# Pairing an Antibody Fv with an Aromatic Helix Face and an Arginine-Rich Rim on a RelE/ParE-Family Toxin

## The chemical problem at this site

The target is a type II toxin-antitoxin system toxin of the RelE/ParE family, from Paracoccus. The site mixes two kinds of surface. A helical face offers Leu23, Phe24, Ala31 and Tyr32, with the polar Gln28 and the charged Arg35 among them. Around it lie strand and loop residues, including Arg53, Ser67, His87, Gln88 and Arg89. A binder must therefore cover greasy and aromatic groups while also satisfying charge and exposed backbone.

The target sequence is: MGHILSEPAEEDYLQLYIEGVALFGRRQAEAYLDRLDRVLDLIGDNPLLGAVRGHLPGAPRSHLAGSHVILWDVAPDGTAFILRIRHQREDWQG

The binder is an antibody Fv, with heavy-chain residues marked H: and light-chain residues marked L:. Its starting sequence is: VH: EVQLVQSGAEVKKPGASVKVSCKASGYTFTSHWMYWVRQAPGQGLEWIGEINPSDGITNFNEKFKSRATLTVDTSTSTAYLELSSLRSEDTAVYYCARYGKDDYWGQGTLVTVSS VL: DIQMTQSPSSLSASVGDRVTITCKASQNIFAELAWFQQKPGKAPKGLIRSAFKLLSGVPSRFSGSGSGTDFTLTISSLQPEDFATYYCQQNFGHTSTFGQGTKVEIK

Predicted starting complex, target first:
């Protein structure tokens, strides 16, 4: 088992880094992404973790990392396929 | 165009409960978290808790967790705060507010708890 | 349990003054901080989100800065309509906390 970032999720991750560096510097941006990486690893080890978001297309699973929500599906082989990484309160969920 | 319209003022006795409504219009109700804030006379703002109308998930200030209930009715686009076991220090104006890139607040609901 | 401490609790200023209000978090909240203005008898009005992103319709004399634990709201040239109470709000993780407020009064 483990996790794989989709192309949209890779883009979300990259934008968090770019914006974080521009907004509060590299050290803080990297600290935030380290927190995110630890949660991604947790999801990869426990792909059935988290709440199912039934109102979203495909009813993905979700988990909070800092102030961002990680959305994923579980592939047939048990891999966590990361769909999106979105700010929990900025409201773009779908 | 976005509006949050709250229910009218309430007067309650200690030990009672109050339920304040917040009717949303002008946007997709389930697309934004709703949160509740109160303000006692002459005091600052106090965050009570929040609810995601799409799935009913809630988070609370620990101070209120045992007495506050947040609910939504998606068919009427209305959020509710219920606060139980009222005490005089619960006298305040209660606001609903919507999270998002822009900020919207209800007009406030005065709840008076008198002995 | 994230505590937010504003400074000062009140200040007196004249129209045209530069006003600075600070907010300190008890732990790292990155940039998850908003600023609000409130006039007597009115609901609060959002000014800034994400520490420095100005909300729609807010005059450019308002600006926010900071990250981590130390944050600042600045009003570059105070106007008559800016006499109000200002609050910061942290939004990191599952909870939110307001600062105790800063009242800006006419000198």
């Amino acid at each position: 088992m483990g996790h794989i970032l989709s192309e949209p999720a890779e883009e979300d991750y990259l934008q968090l880094y770019i914006e974080g560096v521009a907004l509060f510097g590299r050290r803080q941006a990297e600290a935030y992404l380290d927190r995110l990486d630890r949660v991604l690893d947790l999801i990869g080890d426990n792909p059935l973790l988290g709440a199912v978001r039934g109102h979203l297309p495909g009813a993905p699973r979700s988990h909070l990392a800092g102030s961002h929500v990680i959305l994923w599906d579980v592939a047939p082989d048990g891999t966590a396929f990361i769909l999106r990484i979105r700010h929990q309160r900025e409201d773009w969920q779908g | 165009e976005v509006q949050l319209v709250q229910s009218g003022a309430e007067v309650k006795k200690p030990g009672a409960s109050v339920k304040v409504s917040c009717k949303a219009s002008g946007y997709t109700f389930t697309s934004h978290w709703m949160y509740w804030v109160r303000q006692a006379p002459g005091q600052g703002l106090e965050w009570i808790g929040e609810i995601n109308p799409s799935d009913g998930i809630t988070n609370f200030n620990e101070k209120f967790k045992s007495r506050a209930t947040l609910t939504v009715d998606t068919s009427t686009s209305t959020a509710y705060l219920e606060l139980s076991s009222l005490r005089s220090e619960d006298t305040a104006v209660y606001y609903c507010a919507r999270y998002g890139k822009d900020d919207y607040w209800g007009q406030g609901t005065l709840v008076t708890v008198s002995s | 349990d994230i505590q937010m401490t504003q400074s000062p609790s009140s200040l007196s200023a004249s129209v045209g003054d530069r006003v600075t209000i600070t907010c300190k978090a008890s732990q790292n909240i990155f940039a998850e901080l908003a600023w609000f203005q409130q006039k007597p008898g009115k609901a609060p009005k959002g000014l800034i989100r994400s520490a420095f992103k100005l909300l729609s319709g807010v005059p450019s004399r308002f600006s926010g800065s900071g990250s981590g634990t130390d944050f600042t709201l600045t009003i570059s040239s105070l106007q008559p309509e800016d006499f109000a109470t200002y609050y910061c709000q942290q939004n990191f993780g599952h909870t939110s906390t307001f600062g105790q407020g800063t009242k800006v009064e006419i000198k």

Numbering is sequential along each chain. All structures here are modelled, and all changes in binding are computed rather than measured at the bench.

In the starting model, H:Glu50 and H:Asp55 form salt bridges with target Arg89 and Arg53. L:Phe30, L:Phe52 and L:Phe92 cover Ala31 and Tyr32, Leu23, and Arg35 and Gly66, respectively. The backbones of L:Asn91 and L:Gly93 hydrogen-bond to the target loops. This starting design is the first reference.

## H:N52Y with L:F30M

The first design joins a CDR-H2 mutation, H:N52Y, to a CDR-L1 mutation, L:F30M. H:Asn52 has no lasting contact with the target, whereas L:Phe30 packs against Ala31 and Tyr32.

The pair is predicted to weaken binding greatly, so the reference stands. The model cannot place the new complex with confidence, which leaves no reliable contacts to compare. Methionine is greasy but lacks an aromatic ring, a possible handicap beside Tyr32, though H:N52Y could also contribute.

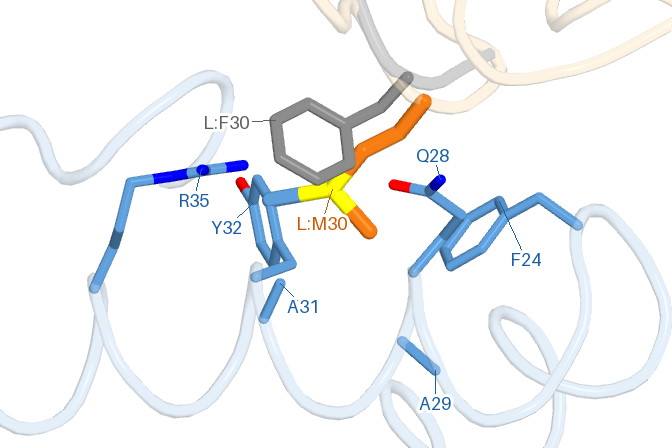
Close-up of L:F30M, with the old side chain in gray, the new one in orange and target residues Phe24, Gln28, Ala29, Ala31, Tyr32 and Arg35 in blue. These views use one predicted model apiece and draw its polar contacts as dashes; a bond that most other predictions lack is treated as absent in the text.

## H:D55G with L:S50Q

Here H:D55G removes the CDR-H2 side chain that forms a salt bridge with target Arg53. In CDR-L2, L:S50Q replaces a serine that only grazes Glu90.

Together the mutations are predicted to strengthen binding, and this design becomes the reference. H:Gly55 keeps only a slight contact with His55, but L:Gln50 hydrogen-bonds to His87 and Glu90 and also packs on Glu90. The longer polar side chain may more than repay the lost salt bridge, although the two effects are not separated.

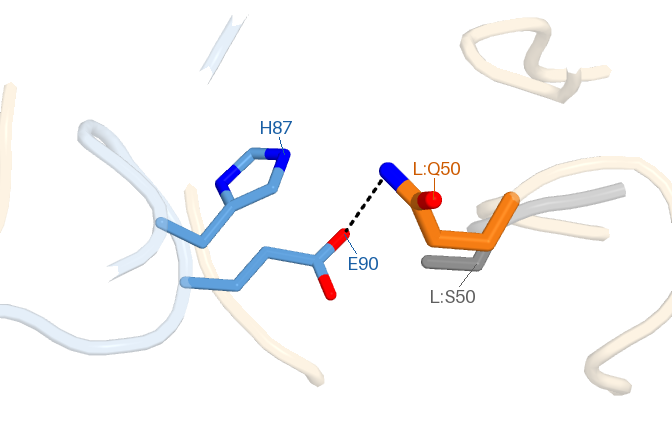
Close-up of L:S50Q, showing the old and new side chains with target residues His87 and Glu90.

## H:E50W with L:F92Q

H:E50W changes the CDR-H2 glutamate that forms a salt bridge with target Arg89. L:F92Q changes a CDR-L3 phenylalanine that packs on Arg35 and Gly66.

This design is predicted to weaken binding by a wide margin, and the reference is kept. Its pose is too uncertain for contacts to be read. Tryptophan cannot replace the glutamate's charge and glutamine cannot replace the phenylalanine's ring, so either mutation, or both, may be responsible.

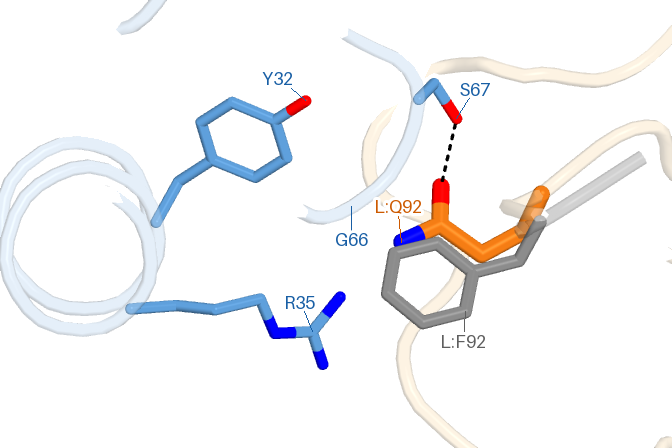
Close-up of L:F92Q, showing the old and new side chains with target residues Tyr32, Arg35, Gly66 and Ser67.

## L:F92T

L:F92T is a single mutation at the same CDR-L3 position, where the reference phenylalanine packs on target Arg35 and Gly66.

Binding is again predicted to weaken greatly, and the reference does not change. With no other mutation present, the loss belongs to this substitution. No dependable arrangement emerges for L:Thr92, but threonine is smaller and has no aromatic ring, so it probably covers Arg35 and Gly66 poorly.

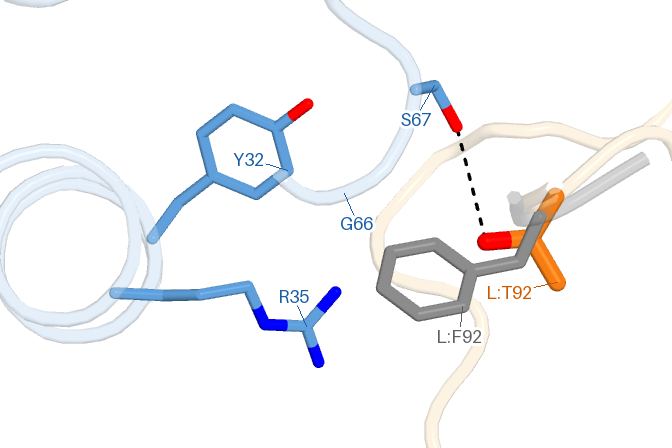
Close-up of L:F92T, showing the old and new side chains with target residues Tyr32, Arg35, Gly66 and Ser67.

## L:R49I with L:F92L

Two light-chain mutations are combined here. L:Arg49, a framework residue, forms a salt bridge with target Glu90 and becomes isoleucine. L:Phe92, still packed on Arg35 and Gly66, becomes leucine.

The combination is predicted to weaken binding severely, so it is not carried forward. The model settles on no trustworthy interface. Isoleucine cannot pair with Glu90's charge, and leucine is greasy but not aromatic; how much each change costs remains unresolved.

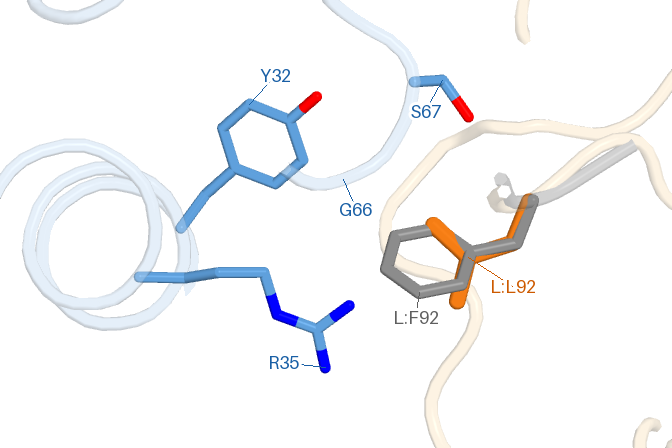
Close-up of L:F92L, showing the old and new side chains with target residues Tyr32, Arg35, Gly66 and Ser67.

## H:Y99R with L:R49E

H:Y99R alters a CDR-H3 tyrosine that packs on target Arg89, while L:R49E reverses the charge of the framework arginine paired with Glu90.

Predicted binding falls far below that of the reference, which remains in place. The contacts cannot be assigned with confidence. Both mutations set like charges near each other, arginine near Arg89 and glutamate near Glu90, so repulsion is a plausible cause, with the shares unknown.

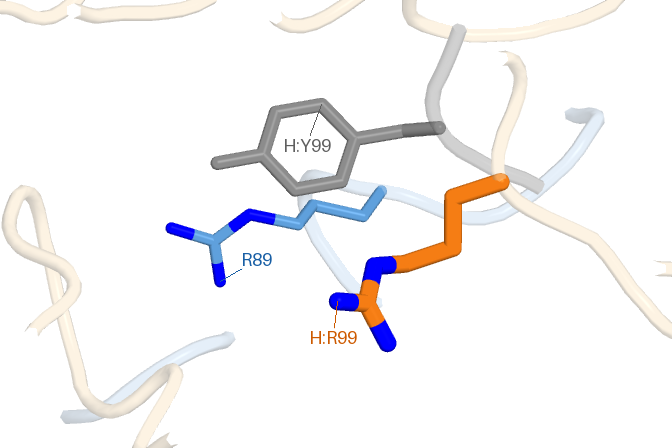
Close-up of H:Y99R, showing the old and new side chains with target residue Arg89.

## L:F30I with L:F52Y

L:F30I changes the CDR-L1 phenylalanine resting on target Ala31 and Tyr32. L:F52Y changes a CDR-L2 phenylalanine that, in the reference, packs on Leu23 and Phe24.

The double mutant is predicted to weaken binding greatly, and the reference survives. Neither new residue has a reliably modelled position. Isoleucine loses the aromatic ring at position 30 while tyrosine keeps one at position 52, which makes L:F30I the likelier problem, but this design alone cannot settle it.

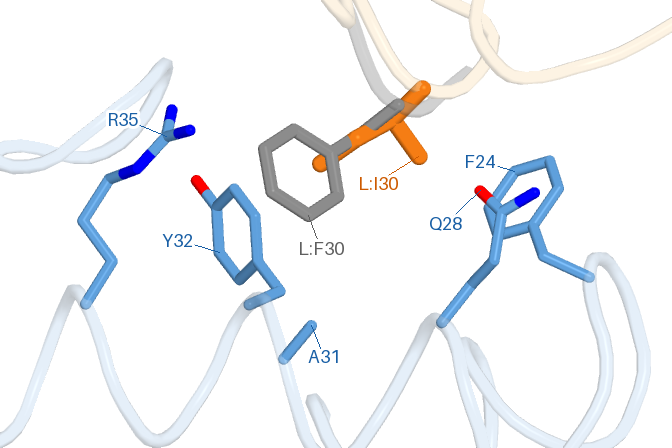
Close-up of L:F30I, showing the old and new side chains with target residues Phe24, Gln28, Ala31, Tyr32 and Arg35.

## H:Y99T with L:F30Q

H:Y99T replaces the CDR-H3 tyrosine packed on target Arg89, and L:F30Q replaces the CDR-L1 phenylalanine packed on Ala31 and Tyr32.

This design is predicted to weaken binding substantially, so the reference holds. No firm binding pose is available to show what the new side chains touch. Polar glutamine seems a poor match for the greasy, aromatic patch, though the contribution of H:Y99T cannot be excluded.

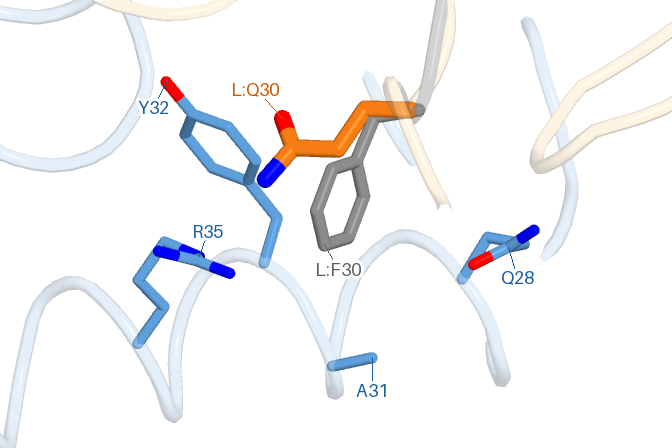
Close-up of L:F30Q, with the variant laid onto the earlier design's pose and target residues Gln28, Ala31, Tyr32 and Arg35 shown.

## L:F52Y

L:F52Y now appears alone. The CDR-L2 phenylalanine it replaces packs on target Leu23 and Phe24.

Binding is predicted to stay about the same, and the reference is retained. L:Tyr52 still packs on Leu23 but no longer on Phe24. The ring that remains may be enough to preserve the contact with Leu23. The result also suggests that L:F52Y was not, by itself, the cause of the earlier loss alongside L:F30I.

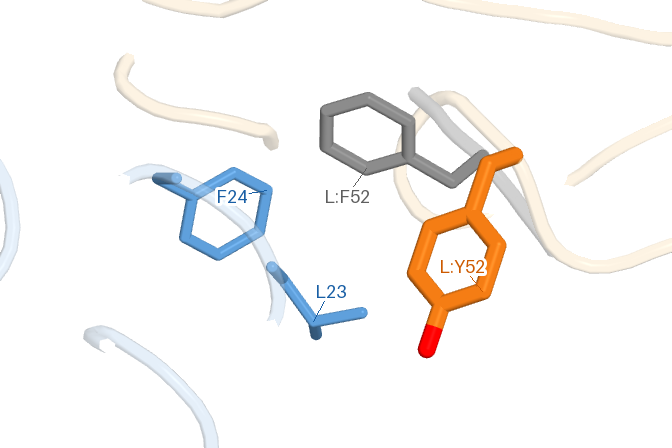
Close-up of L:F52Y, showing the old and new side chains with target residues Leu23 and Phe24.

## L:F52L

At the same CDR-L2 position, L:F52L replaces the phenylalanine on target Leu23 and Phe24 with a smaller, aliphatic residue.

The mutation is predicted to strengthen binding, and the design becomes the new reference. L:Leu52 packs on Leu23 alone, while L:Phe30 gains packing on Phe24 and Gln28. One reading is that the smaller side chain leaves more room for L:Phe30 to cover Phe24.

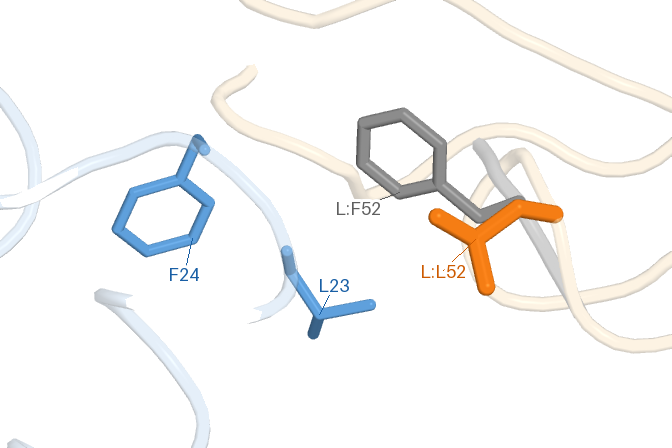
Close-up of L:F52L, showing the old and new side chains with target residues Leu23 and Phe24.

## L:F30L

L:F30L tests leucine in CDR-L1. In the updated reference, L:Phe30 packs on target Phe24, Gln28 and Tyr32.

Alone, this mutation is predicted to weaken binding greatly, and it is not kept. The modelled complex is too uncertain to reveal replacement contacts. Since leucine is also greasy, the likely deficit is the missing aromatic ring beside Phe24 and Tyr32.

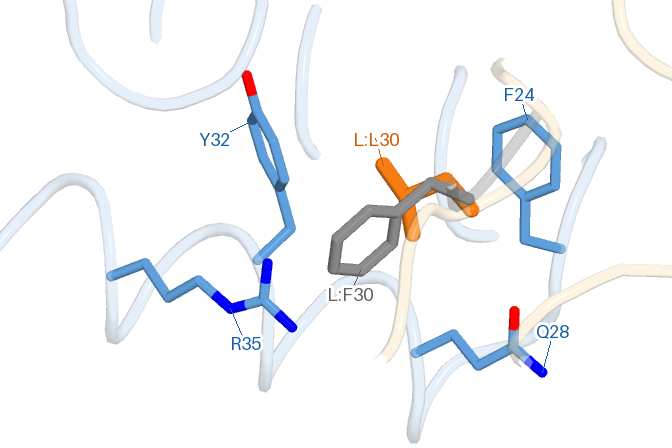
Close-up of L:F30L, showing the old and new side chains with target residues Phe24, Gln28, Tyr32 and Arg35.

## H:Y99H with L:N28W

H:Y99H changes the CDR-H3 tyrosine on target Arg89. L:N28W changes a CDR-L1 asparagine that hydrogen-bonds to Gln28.

The pair is predicted to weaken binding by a large amount, leaving the reference in force. H:His99 still packs on Arg89, but L:Trp28 makes only slight contact with Gln28 and the hydrogen bond is gone. Bulky tryptophan may suit this polar contact badly, yet neither mutation is tested alone.

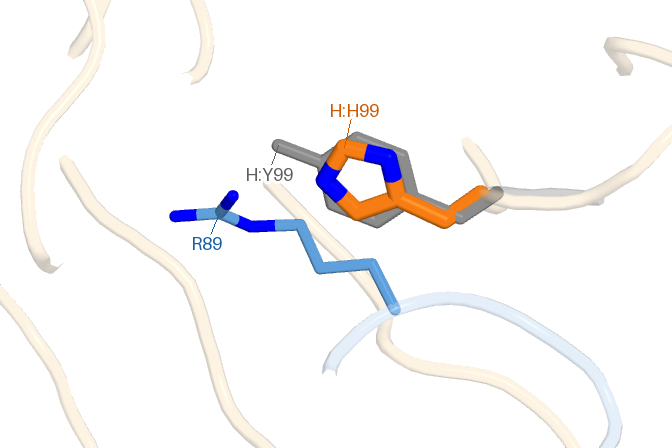
Close-up of H:Y99H, showing the old and new side chains with target residue Arg89.

## H:Y99F with L:H94A

H:Y99F removes only the hydroxyl from the tyrosine packed on target Arg89. L:H94A trims a CDR-L3 histidine that packs on Leu64.

Together they are predicted to strengthen binding, and the design becomes the reference. H:Phe99 has no lasting target contact, and L:Ala94 only grazes Leu64, Gln88 and Arg89. Elsewhere, L:Asn91 gains packing on Arg89 and the backbone of L:Thr95 hydrogen-bonds to it, while L:Gln50 stops packing on Glu90. Small alanine may let its neighbours approach Arg89, but the credit cannot be divided.

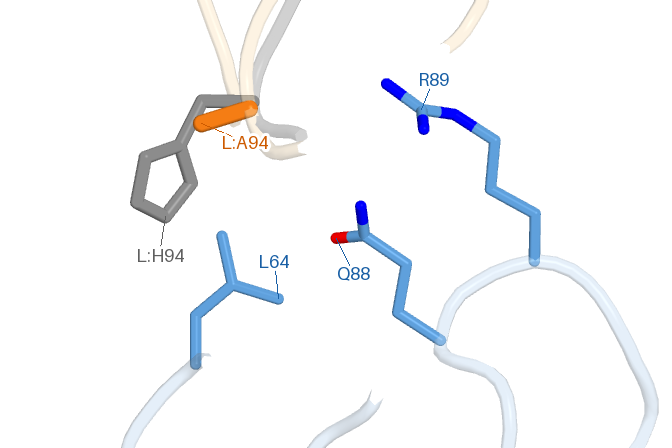
Close-up of L:H94A, showing the old and new side chains with target residues Leu64, Gln88 and Arg89.

## H:S54E with L:F30Y

H:S54E changes a CDR-H2 serine that skims target His55. L:F30Y changes the CDR-L1 phenylalanine, now packed on Phe24, Gln28, Ala31 and Tyr32.

The pair is predicted to leave binding roughly level, so the reference is unchanged. H:Glu54 packs on His55, L:Tyr30 keeps its packing on Phe24, Gln28 and Tyr32, and L:Glu32 gains packing on Trp92. Retaining an aromatic ring may explain why position 30 accepts tyrosine, although offsetting effects remain possible.

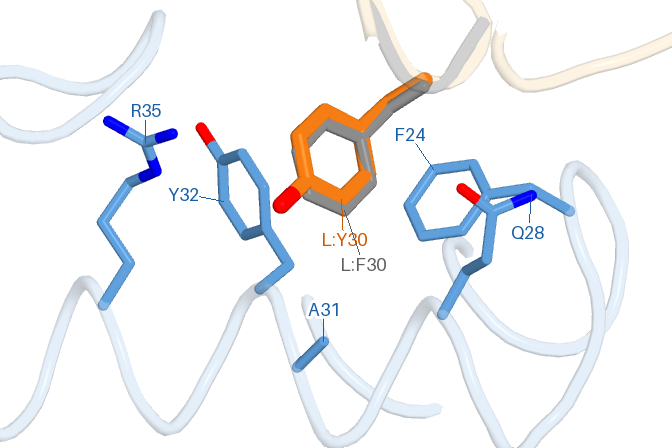
Close-up of L:F30Y, showing the old and new side chains with target residues Phe24, Gln28, Ala31, Tyr32 and Arg35.

## H:N52G with L:G93F

H:N52G changes a CDR-H2 residue without steady target contact. L:G93F alters a CDR-L3 glycine whose backbone hydrogen-bonds to target Ser67, Gln88 and Arg89.

This design is predicted to weaken binding greatly, and the reference stays. Its interface cannot be modelled with confidence. A large side chain at L:93 may disturb the closely held backbone, but H:N52G has not been ruled out.

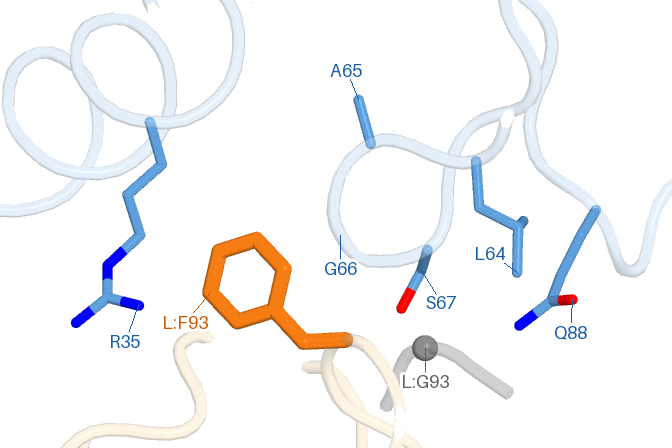
Close-up of L:G93F, showing the old and new side chains with target residues Arg35, Leu64, Ala65, Gly66, Ser67 and Gln88.

## The best design

The overall best design carries H:D55G, H:Y99F, L:S50Q, L:F52L and L:H94A. It is predicted to bind far more strongly than the starting design, with moderate confidence in its modelled interface. Its sequence is: VH: EVQLVQSGAEVKKPGASVKVSCKASGYTFTSHWMYWVRQAPGQGLEWIGEINPSGGITNFNEKFKSRATLTVDTSTSTAYLELSSLRSEDTAVYYCARFGKDDYWGQGTLVTVSS VL: DIQMTQSPSSLSASVGDRVTITCKASQNIFAELAWFQQKPGKAPKGLIRQALKLLSGVPSRFSGSGSGTDFTLTISSLQPEDFATYYCQQNFGATSTFGQGTKVEIK

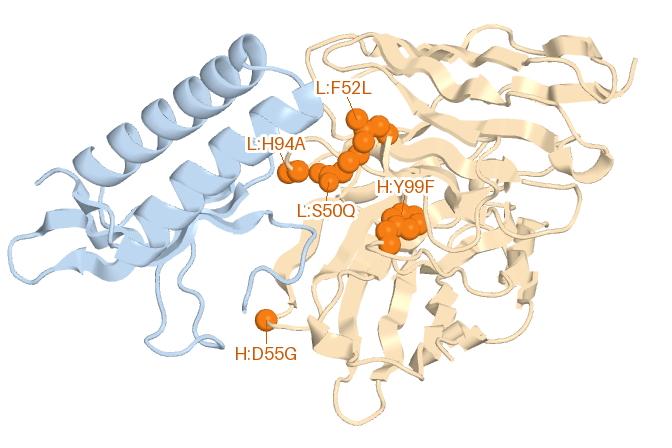
The whole final complex, with the target in pale blue, the binder in pale orange and the side chains that differ from the start as orange spheres.

## What this target wants from a binder

The predictions favor an aromatic side chain at L:30, against target Phe24, Gln28, Ala31 and Tyr32. Phenylalanine serves well and tyrosine appears tolerated; leucine alone is costly, and designs with methionine, isoleucine or glutamine also fare badly. They likewise favor phenylalanine at L:92, over Arg35 and Gly66. Threonine alone fails there, while glutamine and leucine appear only in failing pairs.

L:52 is more forgiving. It needs a greasy contact with Leu23, which leucine provides best and tyrosine about as well as phenylalanine. Glutamine at L:50 and alanine at L:94 both belong to improved pairs, so their separate value is unproven.

Around Arg89, the final model relies on the negative charge of H:Glu50 and on the backbones of L:Asn91, L:Gly93 and L:Thr95. Keeping H:Glu50 and the glycine at L:93 is prudent, though their replacements were tested only in pairs. H:99 need not touch Arg89, since phenylalanine is accepted without doing so, but a positive charge there is a risk. The salt bridge from H:55 to Arg53 also appears dispensable in the context of L:S50Q. At L:28, asparagine keeps its hydrogen bond to Gln28, and tryptophan is best avoided until tested alone.